# Mutating an antibody Fv against a DUF3562 domain-containing protein

The target, a DUF3562 domain-containing protein from Mycobacteriaceae: MIELSEQQIIDQLAQRLADAHVSVAPDRVAAVVHQEYSRFTGSPIRDFVPLFVERNARAELSRLGC

The starting Fv, numbered sequentially along each chain: VH: EVQLVQSGAEVKKPGSSVKVSCKASGYTFSDYLTSWVRQAPGQGLEWMGEIFALADKAFYAQKFQGRVTITADESTSTAYMELSSLRSEDTAVYYCARWDDADLSYDYWGQGTLVTVSS VL: NFMLTQPHSVSESPGKTVTISCTRSSGSIGDTEVQWYQQRPGSAPTTVIYRDDERPSGVPDRFSGSIDSSSNSASLTISGLKTEDEADYYCQSGDRDNSSYVFGGGTKLTVL

Predicted structure:
Amino acid sequence: MIELSEQQIIDQLAQRLADAHVSVAPDRVAAVVHQEYSRFTGSPIRDFVPLFVERNARAELSRLGC
Amino acid sequence: EVQLVQSGAEVKKPGSSVKVSCKASGYTFSDYLTSWVRQAPGQGLEWMGEIFALADKAFYAQKFQGRVTITADESTSTAYMELSSLRSEDTAVYYCARWDDADLSYDYWGQGTLVTVSS
Amino acid sequence: NFMLTQPHSVSESPGKTVTISCTRSSGSIGDTEVQWYQQRPGSAPTTVIYRDDERPSGVPDRFSGSIDSSSNSASLTISGLKTEDEADYYCQSGDRDNSSYVFGGGTKLTVL
């Protein structure tokens, strides 16, 4: 079984969110996701980082899509 | 206002267990990690573990693995820490604290619960 | 696991400056970000520095944090010392390898 790296998981998240938020340009979606991800560089417990990033990015994208 | 209110002081015998509660108010409990940190008399702070209620998943310090169980009840916004096989060295004030993922720090703490283990 | 070593106590006069060190025993201090907590007697800790050098709202700018990679340490600096600064101070960082957090042993600050 090949496991995805944390960065690969974040990249896949950015693609999923771009597909789901068609009113926001894909480059803007990617920027939001990677900006949220960068806030966690110093976090020692990594298991929840993608969940926090998704939660935060969805909230920001909803504001932008209005 | 954010508040974390803990259960009252307990006196326990060696070999027994204690379960401390931490009721959160003033915020969406499931959005934050809740951690448990203890402080023995005259000693420093010691991280025990934490839980993310949304994922229902806990992490534990290696020292406590196998003796500590951290749980959460989203319906009551309450975290729990249970420490088993108590020893006199477990006498401490036990704090819950909210981890703020924006600041990567513990921004709110409970008042502490004194657990005394004596025979 | 690593340890964060702080001096057991420091003292200084009001109006002066004190620096409290926090040295990481193995691995790099830069691997995760360092927080500092103040604890007054009988009270729960409160944050005075997060993310190495940031202050929460309400913390005076006389509190500052820094990182020194060459000594593998973090420092809390308090200038213009006031008697209300008398407290215990703890550094805290993360252990990425063990998915855990580590506190320093604590420093008692006395303002004479």

Every structure and binding effect described here is computed, not measured.

## Step 1: heavy A102->Q and light R96->K

Heavy A102, in CDR-H3, only grazes target R39, while light R96, in CDR-L3, hydrogen-bonds to the target backbone at T41 and S43. By the model's reckoning, the double mutant binds more strongly than the start, and it becomes the working design.

The glutamine makes a backbone hydrogen bond with target R39 and bonds to N56, as heavy D101 now does too. The lysine keeps target T41, releases S43 and lies against P44. The added polar contacts may explain the gain, but neither mutation can be credited alone.

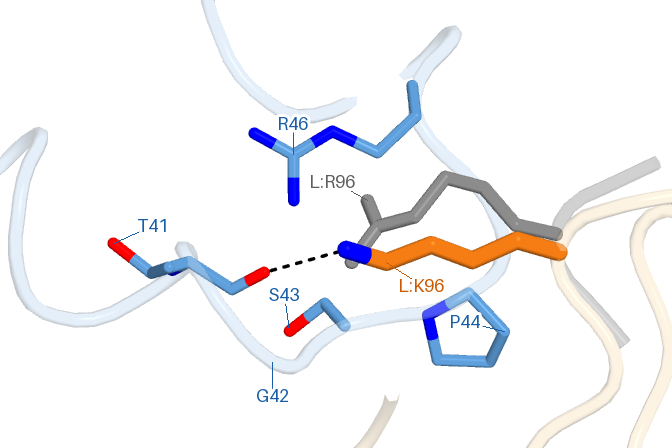
Light R96->K beside target T41, G42, S43, P44 and R46, with the old side chain gray, the new one orange and the target blue. Each close-up shows one of several predicted models, with close polar atoms joined by dashes; some don't hold up in repeat predictions, and the text doesn't count them.

## Step 2: heavy W99->L

Heavy W99, in CDR-H3, brushes target F52. Introducing leucine produces no net change in predicted binding, so tryptophan stays. The leucine has no lasting contact with the target, suggesting that the ring contributes little at this stage.

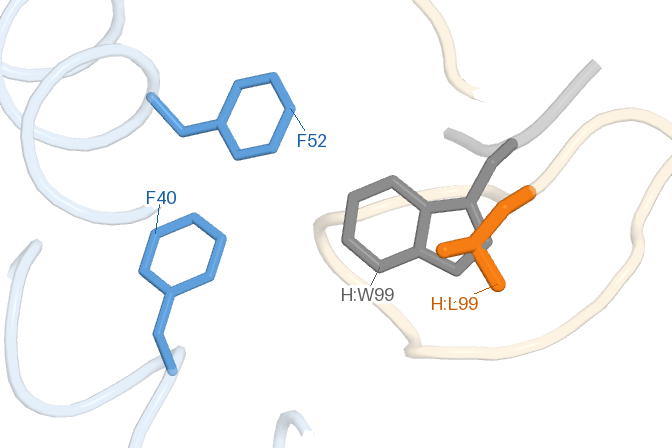
Heavy W99->L near target F40 and F52.

## Step 3: light D95->Q

Light D95, in CDR-L3, just reaches target P44. The computed effect of glutamine is to reduce binding, and it is dropped. The variant has no reliable placement on the target, so contacts cannot explain the loss.

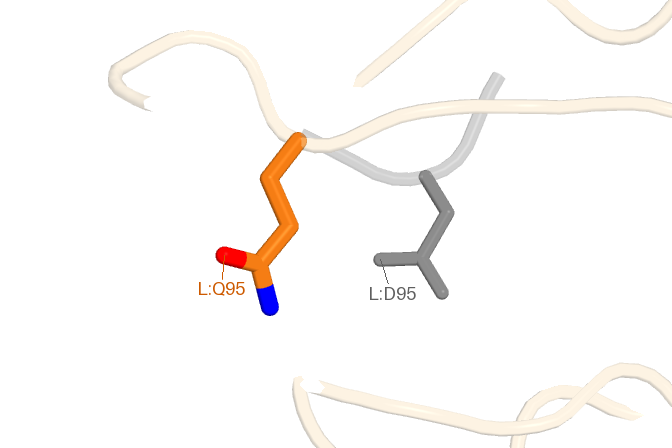
Light D95->Q, with no target residue near enough to draw.

## Step 4: heavy A55->V

Heavy A55, in CDR-H2, rests against target F48. The calculation suggests better binding with valine, which joins the working design. Its partner is still F48, and the extra methyl groups probably cover that ring more fully.

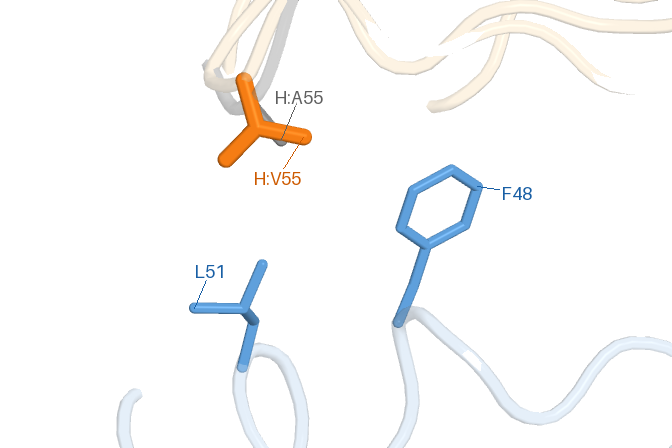
Heavy A55->V beside target F48 and L51.

## Step 5: heavy F52->I and light R51->D

Heavy F52, in CDR-H2, nestles among target F48, L51 and F52. Light R51, in CDR-L2, sits near the like charge of target R39. The model makes this pair a far weaker binder than the working design, and neither mutation is kept.

No dependable complex emerges. Reversing the charge looks favorable on paper, so the lost aromatic packing is a plausible cause, but the effects cannot be separated.

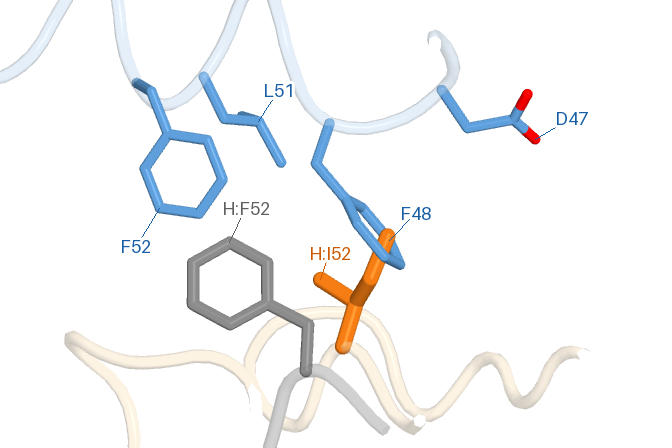
Heavy F52->I, overlaid on the earlier pose, with target D47, F48, L51 and F52.

## Step 6: heavy F52->L

Here heavy F52 changes alone, against the same hydrophobic patch. Leucine produces a loss in predicted binding and is set aside. It still meets target F48 and F52 but leaves L51 to heavy L54, and the salt bridge from heavy D31 to target R55 disappears. The patch seems to need the reach and flat face of a ring.

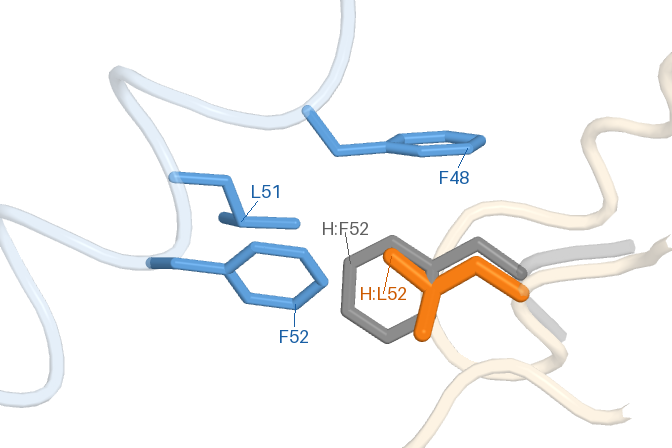
Heavy F52->L among target F48, L51 and F52.

## Step 7: heavy D101->L and light D95->L

Heavy D101, in CDR-H3, forms a salt bridge with target R55, hydrogen-bonds with R39 and N56, and leans on F40 and F52. Light D95 only skims target P44. Together the leucines are expected to reduce binding sharply, and both aspartates stay.

The model cannot settle on a bound arrangement. Leaving target R55 without this acidic partner is probably costly, although the light mutation may share the blame.

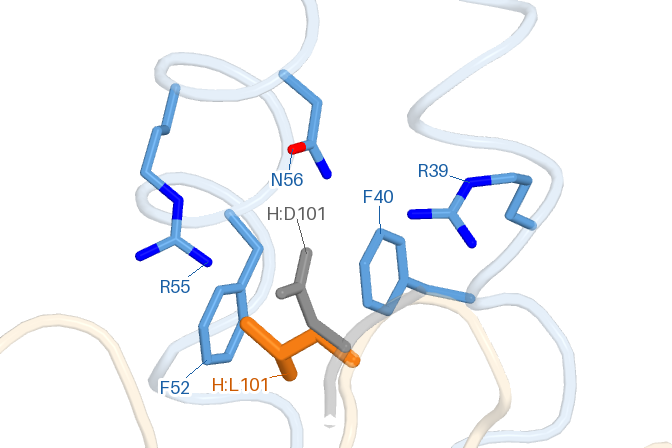
Heavy D101->L, overlaid on the earlier pose, with target R39, F40, F52, R55 and N56.

## Step 8: light D95->F

Light D95, at the edge of target P44, now becomes aromatic. The prediction suggests much poorer binding, and the mutation is dropped. Again there is no trustworthy complex to inspect. Since glutamine also loses, the aspartate may matter for the shape or charge balance of CDR-L3.

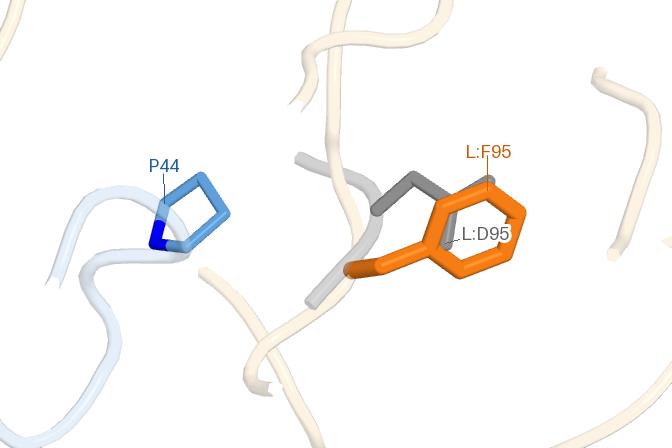
Light D95->F near target P44.

## Step 9: heavy Q102->Y

Heavy Q102 hydrogen-bonds with target R39 and N56. As modelled, the tyrosine variant is a far weaker binder, so glutamine stays. Tyrosine lies along target R39 and bonds to it but misses N56, while heavy D31, W99 and D101 each give up contact with a target partner. The bulky ring probably unsettles a close-fitting polar network.

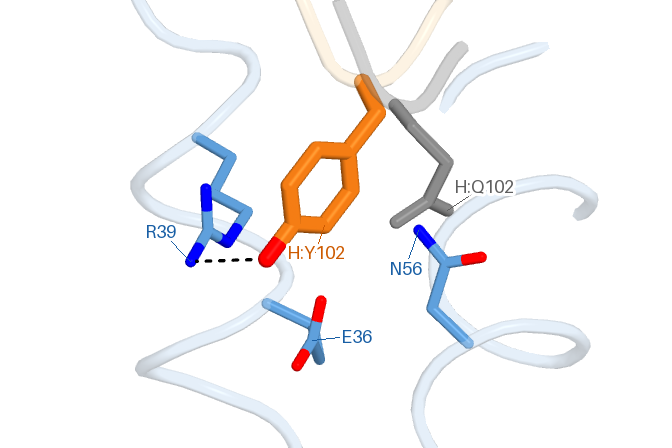
Heavy Q102->Y with target E36, R39 and N56.

## Step 10: light T32->S

Light T32, in CDR-L1, sits against target G42 and P44. Put into the working design, serine produces a predicted gain in binding and is carried forward. It trades that packing for a hydrogen bond to the G42 backbone, while light E33 lets go of the same glycine. A smaller side chain may aim its hydroxyl more easily at this loop.

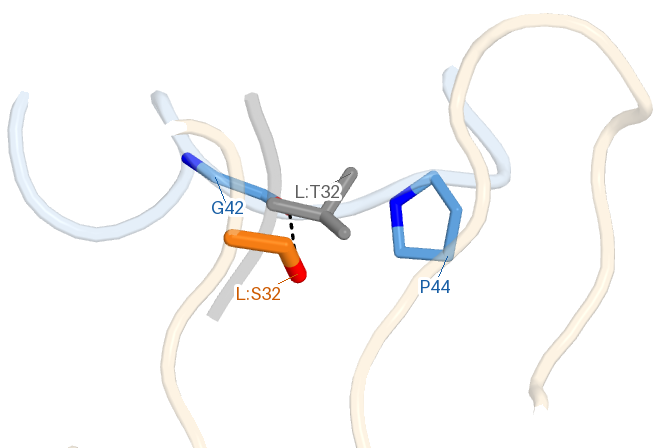
Light T32->S beside target G42 and P44.

## Step 11: light K96->T and light Y101->R

Light K96 bonds to the backbone of target T41 and lies across G42 and P44, and light Y101, also in CDR-L3, presses on P44. The modelled effect of the pair is a large drop in binding, and neither is kept.

Threonine merely grazes target S43 and P44, and arginine P44 and I45. CDR-L3 appears to lose its grip on the target loop, though each mutation's share is unknown.

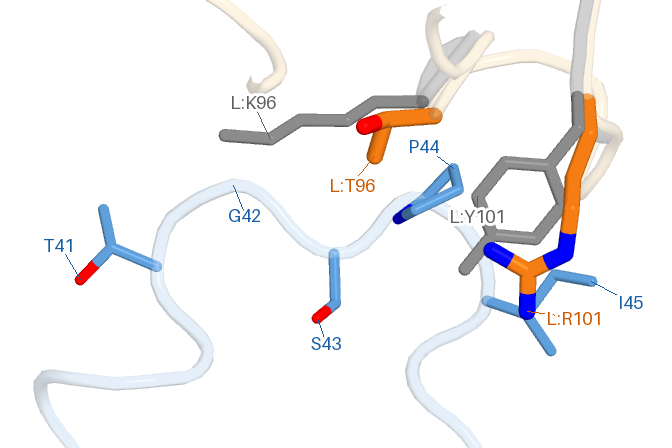
Light K96->T and Y101->R along target T41 to I45.

## Step 12: heavy L33->I

Heavy L33, in CDR-H1, contacts target F48 and F52. The calculation points to better binding with isoleucine, which enters the working design. The partners are unchanged, so contacts alone do not explain the gain; branching nearer the backbone may fit the rings more snugly.

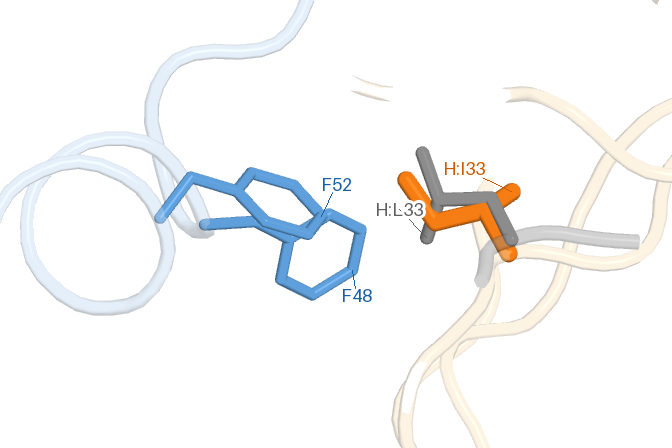
Heavy L33->I against target F48 and F52.

## Step 13: heavy F59->H

Heavy F59, in CDR-H2, lies over target I45, D47 and F48. The model rates the histidine variant about as good a binder as the working design, which keeps phenylalanine. Histidine retains I45 and F48 and hydrogen-bonds to D47, a gain perhaps offset by burying a more polar ring.

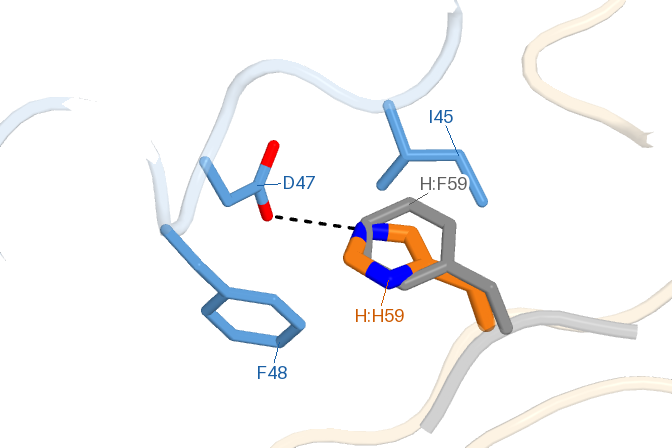
Heavy F59->H with target I45, D47 and F48.

## Step 14: light S99->D

Light S99, in CDR-L3, makes glancing contact with target P44 and I45. Aspartate produces essentially no change in computed binding and is not adopted. Its contacts are equally faint, so the charge probably stays in solvent.

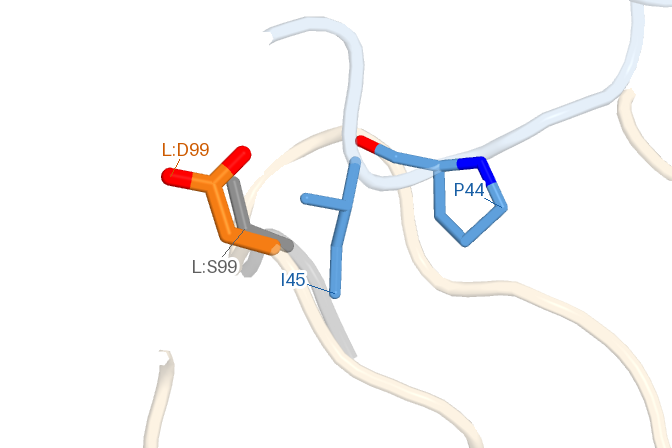
Light S99->D near target P44 and I45.

## Step 15: light Y101->E

Light Y101, resting on target P44, now changes alone. Glutamate is predicted to reduce binding greatly, and tyrosine stays. The glutamate still reaches P44, but a carboxylate is presumably a poor substitute for an aromatic face against proline.

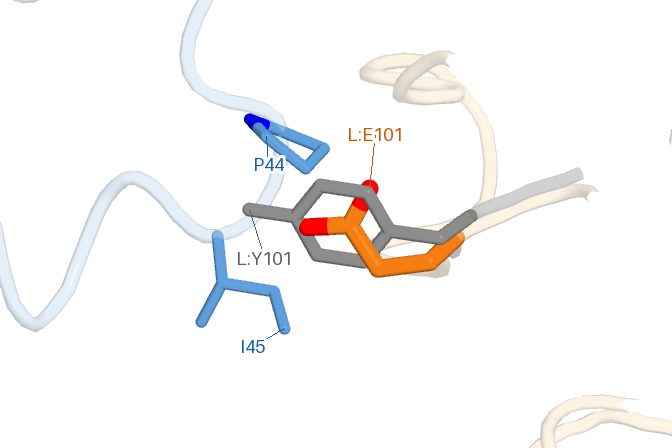
Light Y101->E beside target P44 and I45.

## What this target wants

The best design carries heavy L33->I, A55->V and A102->Q with light T32->S and R96->K, and is predicted to bind far better than the start.

Its sequence: VH: EVQLVQSGAEVKKPGSSVKVSCKASGYTFSDYITSWVRQAPGQGLEWMGEIFALVDKAFYAQKFQGRVTITADESTSTAYMELSSLRSEDTAVYYCARWDDQDLSYDYWGQGTLVTVSS VL: NFMLTQPHSVSESPGKTVTISCTRSSGSIGDSEVQWYQQRPGSAPTTVIYRDDERPSGVPDRFSGSIDSSSNSASLTISGLKTEDEADYYCQSGDKDNSSYVFGGGTKLTVL

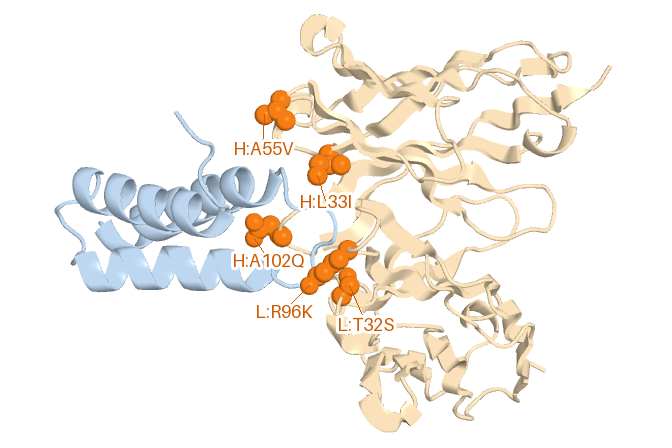
The final complex, with the target pale blue, the Fv pale orange and the mutated side chains as orange spheres.

Over the target's helical F48, L51 and F52, the predictions favor hydrophobic cover: phenylalanine at heavy 52, isoleucine at heavy 33 and valine at heavy 55, with either ring tried serving at heavy 59. Around target R39, R55 and N56 they favor polar partners, aspartate at heavy 101 and glutamine at heavy 102. Along the target loop from T41 to I45 they favor serine at light 32 and tyrosine at light 101; lysine fits at light 96 but is never tested alone.

They argue against an aliphatic residue at heavy 52, a bulky ring at heavy 102, a charge at light 101, and replacing light D95, however little of the target it touches.